Single-residue replacements in a minibinder against a malvid cyclin-dependent kinase

The target is a cyclin-dependent kinase from malvids.

Target sequence: MLGSTHYSTAVDMWSVGCIFAEMVRRQALFPGDSEFQQLLHIFRLLGTPTEKQWPGVTSLRDWHVYPRWEPQNLEHAVPSLSPEGVDLLSKMLKYDPAERISAKAAMDHPYFDSLDKSQF

Starting binder sequence: LKELKREQARILRAAIAAKRAGNYRALRRVFRKQQAHLRKVGRKINEVDEKVKAGGGEYEKKLADLEVIGNMALLAAIFINYLLN

Backbone model:
Amino acid sequence: MLGSTHYSTAVDMWSVGCIFAEMVRRQALFPGDSEFQQLLHIFRLLGTPTEKQWPGVTSLRDWHVYPRWEPQNLEHAVPSLSPEGVDLLSKMLKYDPAERISAKAAMDHPYFDSLDKSQF
Amino acid sequence: LKELKREQARILRAAIAAKRAGNYRALRRVFRKQQAHLRKVGRKINEVDEKVKAGGGEYEKKLADLEVIGNMALLAAIFINYLLN
Repeated sequence: MLGSTHYSTAVDMWSVGCIFAEMVRRQALFPGDSEFQQLLHIFRLLGTPTEKQWPGVTSLRDWHVYPRWEPQNLEHAVPSLSPEGVDLLSKMLKYDPAERISAKAAMDHPYFDSLDKSQF
Repeated sequence: LKELKREQARILRAAIAAKRAGNYRALRRVFRKQQAHLRKVGRKINEVDEKVKAGGGEYEKKLADLEVIGNMALLAAIFINYLLN
């Protein structure tokens, strides 16, 4: 998780997205034993965030050390995932919680069209 | 297999019970349990996928069944997230 935050619902969706990717990949999408290492992996894949995307990111202790990367193609990190799966995953992994898919919208995503949702 | 499906059902029942009781501490504990379950299913999927790749054609149906279980576990994680709102 991207550190402690008061936005627990939005953080929970990010965490589910990371596990989704891990399930498909056999390994963590953003590995690391420290906050620095995890942020490095995140920034490399998703692009280094702007202050608009992640308020307060430019105040991080090591902000000036992180390279300024552009986003990579997420489907390369999850090559076995269907286009619908990549779409869902990308929406779960938005830096800006306001842009991140809601739980209700995620439940209705086409990725799940073949599942029996009657229990939910 | 059957054990994974039973575990998923237990977690969902616990989530619904915690929500009805208004016990959000319990509901968050259930959410963490669901996340662990999803990781467990993912490891099993990867294990069986390796057998299919090694030419184990008899494992293809098992892989398909496990993928459905995995997607159901993912959907359940999203559902419990919704309950926490």

All structures and effects described here come from computational prediction, and none has been confirmed by experiment.

With the starting design as the reference, Phe31Tyr in the binder's second helix makes predicted binding much weaker. Phe31 rests against target Asp12 and Val16, whereas the tyrosine meets target Leu115 in a different binding pose. The replacement adds only a hydroxyl group, which suggests that the original site accommodates a longer, more polar ring poorly.

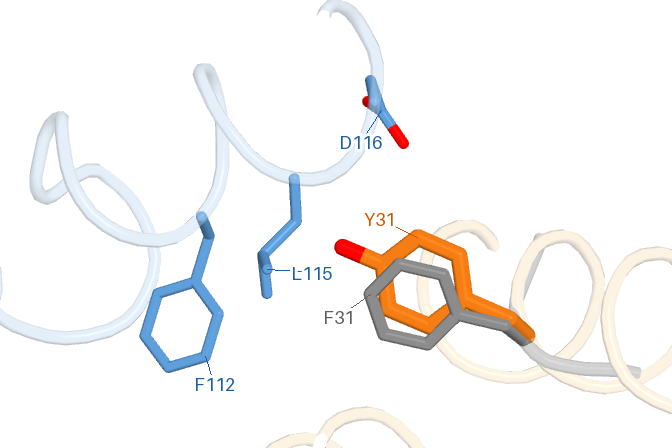
Phe31Tyr near target Phe112, Leu115 and Asp116, with the reference binder overlaid on the new pose, the old side chain in gray, the new one in orange and target residues in blue. These views use one predicted model apiece and draw its polar contacts as dashes; some don't hold up in repeat predictions, and the text doesn't count them.

The Leu74Gln variant, altered in the third helix, is expected to be a much weaker binder. Leu74 lies against the aromatic rings of target Phe20 and Phe112. The variant cannot be placed reliably on the target, so its contacts are unknown. A plausible cause is the cost of burying an amide between rings that offer it little hydrogen bonding.

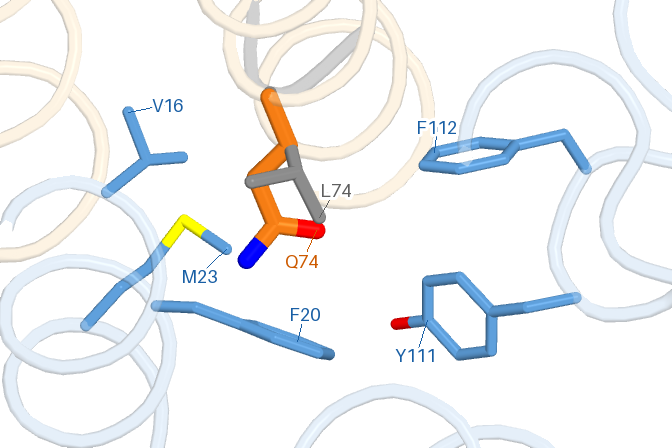
Leu74Gln, with the variant superimposed on the reference pose, among target Val16, Phe20, Met23, Tyr111 and Phe112.

For Phe31Ile, predicted binding is much weaker. The isoleucine touches target Val11 in place of Asp12 and Val16, and the binder shifts. Binder Arg28 loses its salt bridge to target Asp12, while binder Ile45 and Ala77 part from target Met23 and Val16, respectively. Hydrophobicity alone therefore seems insufficient here, perhaps because a short, branched side chain cannot reproduce the flat face of a phenyl ring.

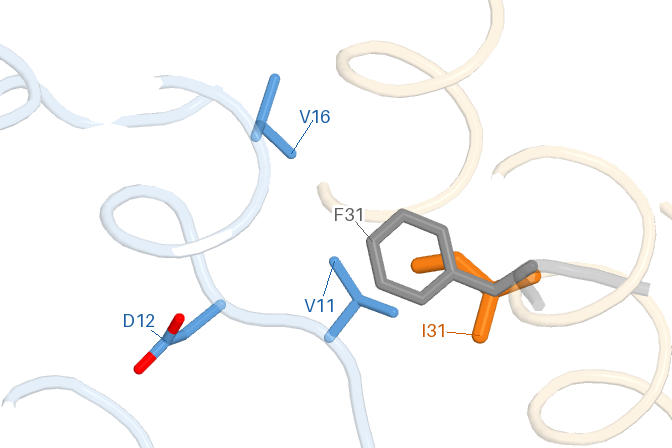
Phe31Ile with target Val11, Asp12 and Val16.

Phe31Leu is expected to give a much weaker binder. In a shifted pose, the leucine lies against target Leu115, away from Asp12 and Val16. The Arg28 salt bridge is again lost, as are the contacts of binder Ile45 with target Met23 and binder Leu75 with target Leu115. Taken together, tyrosine, isoleucine and leucine suggest that this position depends on both the shape and the nonpolar character of phenylalanine.

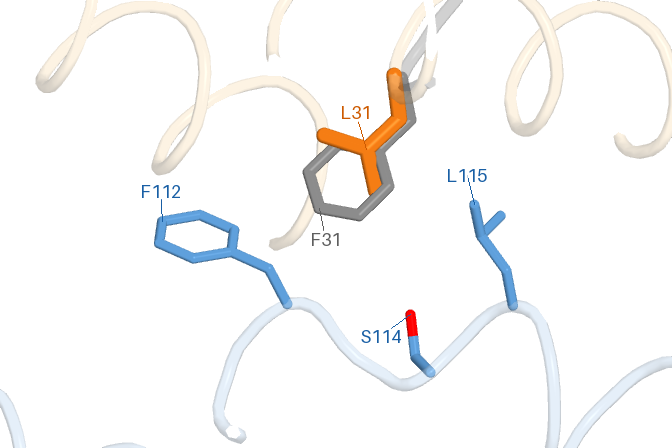
Phe31Leu beside target Phe112, Ser114 and Leu115, with the reference binder overlaid on the new pose.

The second-helix replacement Leu38Ala leaves predicted binding much weaker. Leu38 reaches target Ile19 and Met23, but alanine keeps no consistent contact with the target. The pose shifts, separating binder Arg28 and Phe31 from target Asp12 and binder Ile45 from target Met23. The bulk of the leucine probably helps hold this helix in register along the target's hydrophobic surface.

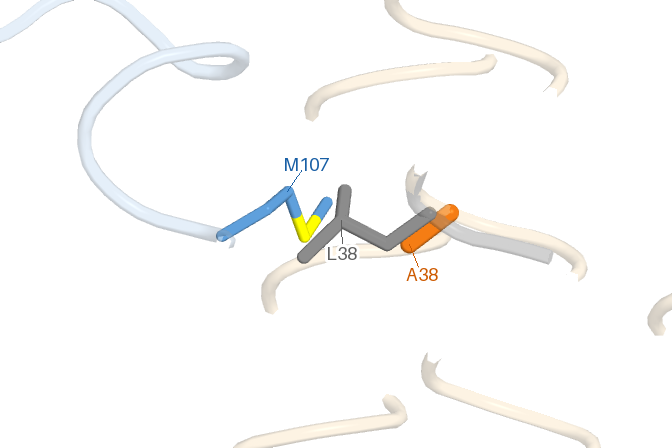
Leu38Ala and target Met107, with the reference binder overlaid on the new pose.

With Gly42Leu, one turn further along the second helix, predicted binding is stronger. Glycine only grazes target Met23, whereas leucine sits against both Glu22 and Met23. Target Arg26 also gains a contact with binder Ile45 and a salt bridge with binder Glu67, although binder Leu38 leaves target Met23 and binder Tyr82 leaves target Ala103. Leucine probably fills vacant space at the interface, and it also favors a helical backbone more than glycine does. This variant becomes the reference.

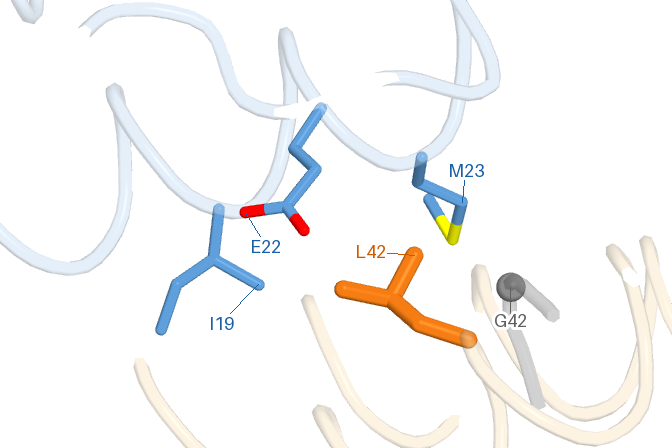
Gly42Leu with target Ile19, Glu22 and Met23.

Tyr82Glu, near the end of the third helix, leaves predicted binding essentially unchanged. In the reference, Tyr82 leans on target Lys104 and Met107. The variant adopts a different pose, in which the glutamate contacts target Val24 and forms a hydrogen bond with target Tyr111. The similar outcome thus does not show that glutamate suits the original site, and the reference keeps its tyrosine.

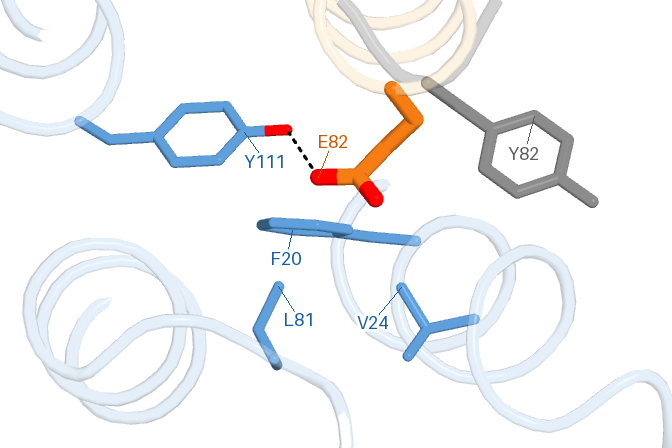
Tyr82Glu among target Phe20, Val24, Leu81 and Tyr111, with the reference binder overlaid on the new pose.

The Leu42Asp variant is expected to be a much weaker binder than the reference. The leucine's contacts with target Glu22 and Met23 disappear, and the aspartate lies by target Lys104 in another pose. At the original site, a short carboxylate would cover the methionine poorly and could be repelled by the glutamate, which may account for the rearrangement.

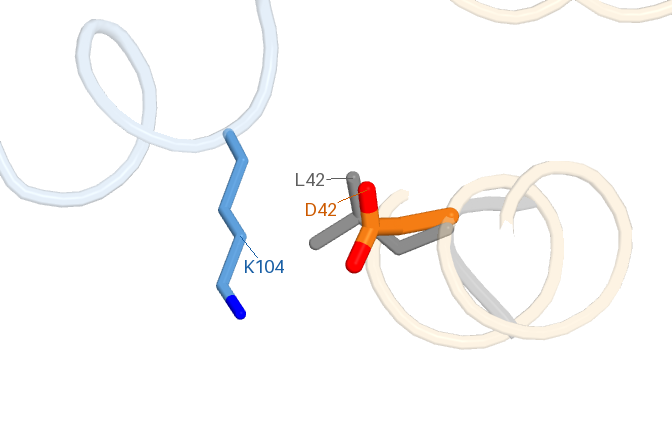
Leu42Asp and target Lys104, with the reference binder overlaid on the new pose.

Ala77Trp, in the third helix, is expected to yield a stronger binder. Alanine reaches only target Val16, while tryptophan keeps that contact and extends to target Ile19. The neighboring binder residue Ile78 gains target Val16 and loses target Met92. The broad indole ring appears to cover hydrophobic surface that a methyl group cannot reach. The replacement is carried forward, making Gly42Leu/Ala77Trp the reference.

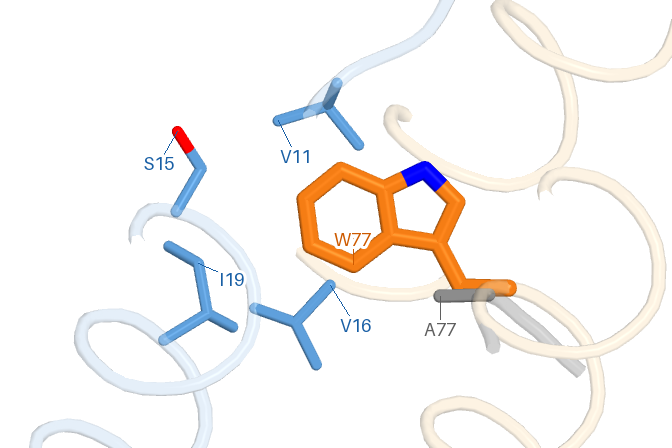
Ala77Trp with target Val11, Ser15, Val16 and Ile19.

When Leu42Gln is introduced into this reference, predicted binding is weaker. The binder docks differently, and the glutamine contacts target Met107 and forms a hydrogen bond with target Asp108, in place of the leucine's contacts with Glu22 and Met23. Because glutamine is close to leucine in size, the result suggests that the side chain needs to be nonpolar as well as large enough to fill the space.

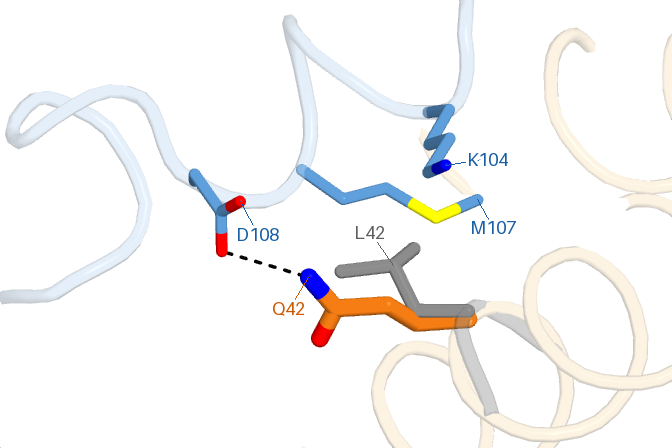
Leu42Gln near target Lys104, Met107 and Asp108, with the reference binder overlaid on the new pose.

Leu63Glu, in the third helix, makes predicted binding much weaker. Leu63 only brushes target Arg26, and although a glutamate could in principle pair with that arginine, it forms no lasting target contact. The pose shifts, the salt bridge between binder Asp49 and target Arg26 breaks, and binder Leu75 and Ile78 lose target Leu115 and Met13, respectively. The leucine's marginal contact does not explain so large an effect. The added charge may disturb nearby acidic binder residues or the packing of the binder's own helices.

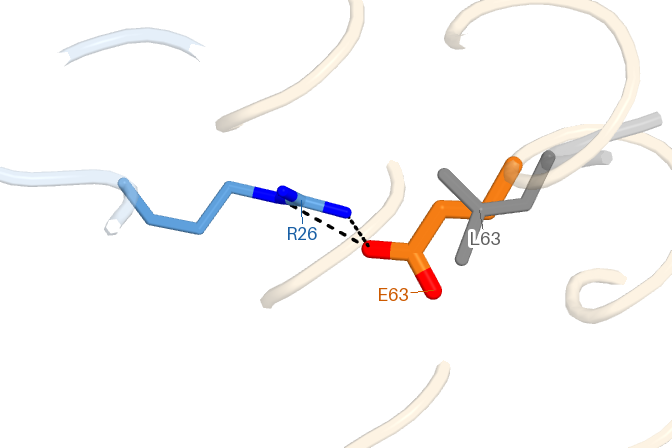
Leu63Glu with target Arg26.

With Leu42Arg, the design is expected to be a much weaker binder. Position 42 leaves target Glu22 and Met23, and in a different pose the arginine lies along target Met107 and Asp108, forming a salt bridge with the latter. Even a charge complementary to Glu22 does not preserve the original arrangement. Acidic, neutral polar and basic side chains all fall short of leucine, consistent with a need for hydrophobic contact with target Met23.

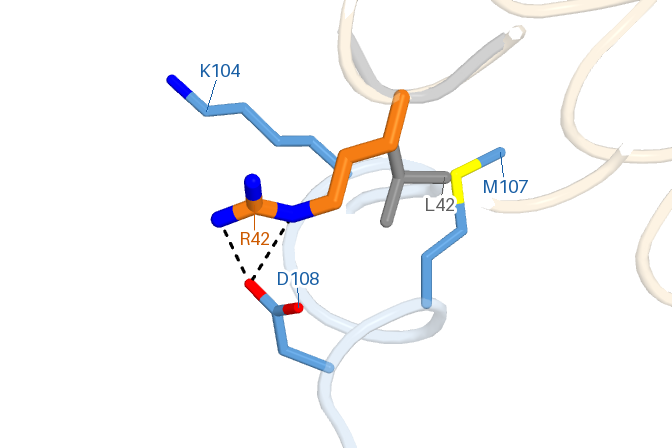
Leu42Arg near target Lys104, Met107 and Asp108, with the reference binder overlaid on the new pose.

For Leu38Arg, predicted binding is much weaker. Leu38 rests on target Ile19 in the reference. The arginine, in a different pose, contacts target Met107, forms a hydrogen bond to its backbone and makes a salt bridge with target Asp116. These polar interactions apparently do not compensate for the original fit. Together with the alanine variant, this points to a need for both bulk and hydrophobicity at position 38.

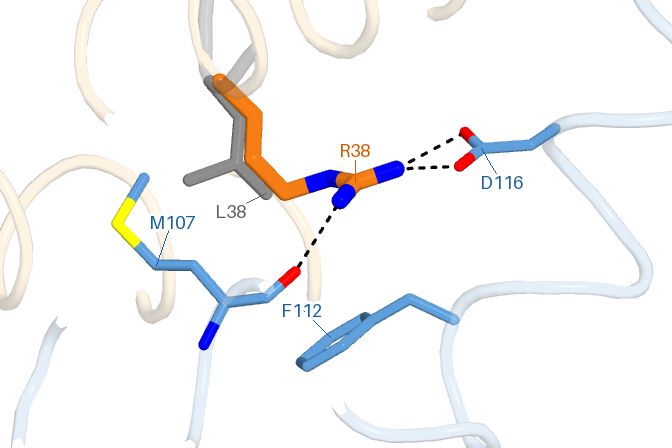
Leu38Arg beside target Met107, Phe112 and Asp116, with the reference binder overlaid on the new pose.

The third-helix variant Ala76Pro is expected to be a much weaker binder. Proline touches target Phe120 just as alanine does, but binder Met72 loses its contact with that ring, and binder Phe31 moves from target Val11 to Asp12. These modest changes hardly account for the outcome. Proline lacks the backbone amide hydrogen that would bond to Met72 one turn earlier, so it probably distorts a helix that carries much of the interface.

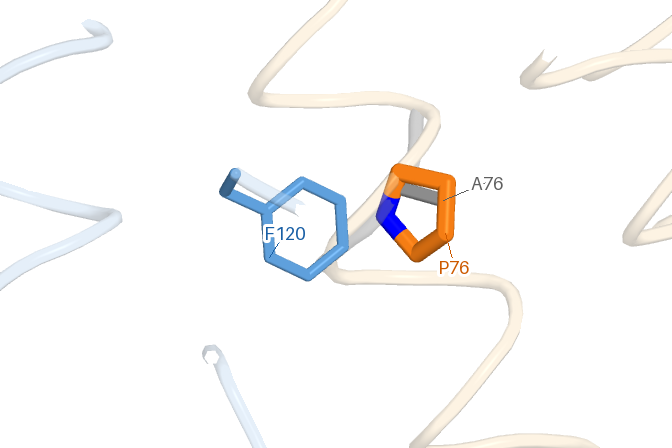
Ala76Pro with target Phe120.

Ala9Leu, in the binder's first helix, makes predicted binding stronger. Alanine scarcely reaches target Gln119, whereas leucine settles against it, and binder Leu12 gives up its own contact with that residue. The longer side chain may fit the target's C-terminal loop more closely, though an exchange of contacts only partly explains the gain. Leu9 joins Leu42 and Trp77 in the reference.

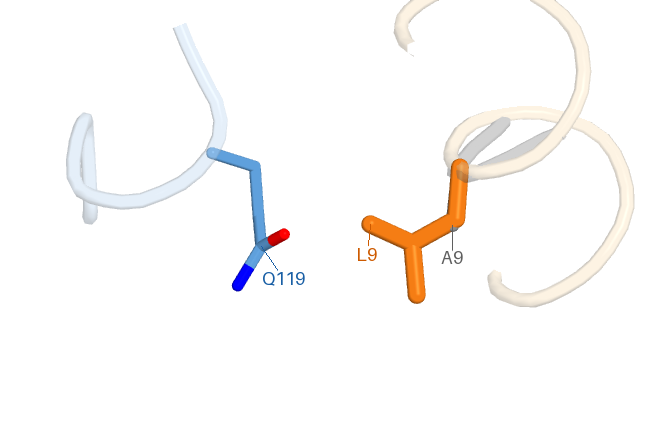
Ala9Leu with target Gln119.

After the third-helix replacement Ile78Met, predicted binding is much weaker. Ile78 occupies a hydrophobic pocket formed by target Met13, Val16, Ala103, Ala106, Met107 and Phe112. Methionine retains these contacts except for Ala103, and binder Met72 separates from target Asp116. The contact changes are small for an effect of this size. The compact, branched isoleucine may match the pocket better than a longer chain that gives up more flexibility on burial. The reference keeps Ile78.

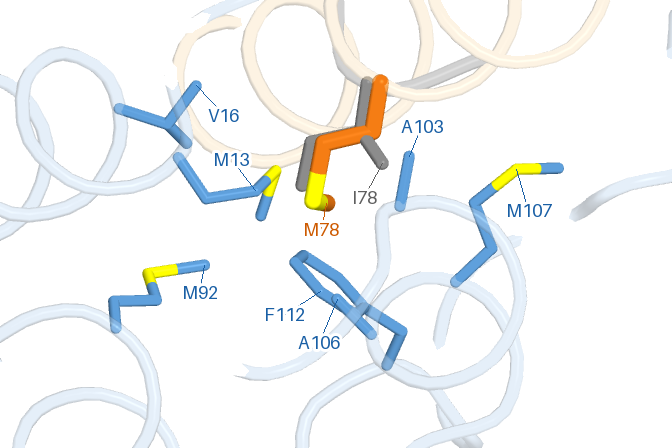
Ile78Met among target Met13, Val16, Met92, Ala103, Ala106, Met107 and Phe112.

The best design overall is Ala9Leu/Gly42Leu/Ala77Trp. It is expected to be a much stronger binder than the starting design, and its interface is predicted with confidence.

Final binder sequence: LKELKREQLRILRAAIAAKRAGNYRALRRVFRKQQAHLRKVLRKINEVDEKVKAGGGEYEKKLADLEVIGNMALLAWIFINYLLN

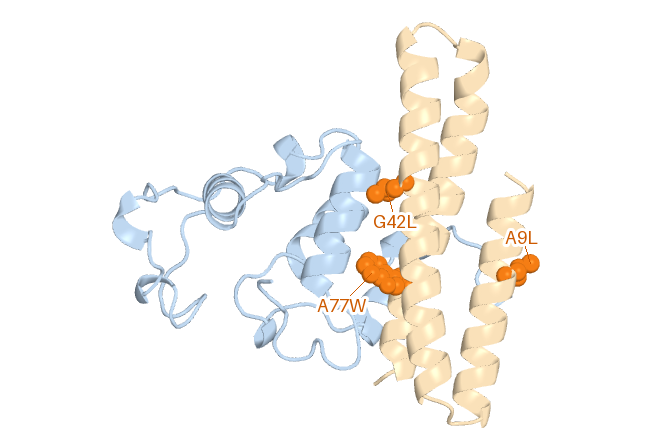
The whole final complex, with the target in pale blue, the binder in pale orange and the Ala9Leu/Gly42Leu/Ala77Trp side chains as orange spheres.

The predictions favor a binder that covers this target's hydrophobic helical surface with closely fitted nonpolar side chains. On the binder's second helix, they favor phenylalanine at position 31, which lies by target Val11 in the final design, and leucines at 38 and 42 against target Ile19 and Met23. On the third, they favor Leu74 against target Phe20 and Phe112, a large aromatic residue at 77 across target Val16 and Ile19, and isoleucine at 78 in the pocket around target Ala103 and Met107. At the target's C-terminal loop, leucine is preferred to alanine at binder position 9. Binder Leu12, Met72, Leu75 and Phe79 surround target Phe120, and salt bridges link binder Arg39 to target Glu22 and binder Asp49 and Glu67 to target Arg26, although no variant tests these residues directly.

Each predicted gain comes from enlarging a glycine or alanine already near the target into a hydrophobic residue. The predictions disfavor polar or charged replacements at binder positions 38, 42, 63 and 74, truncation of Leu38, and proline at 76 within the third helix. They also disfavor seemingly conservative replacements of Phe31 and Ile78, where exact shape appears to matter.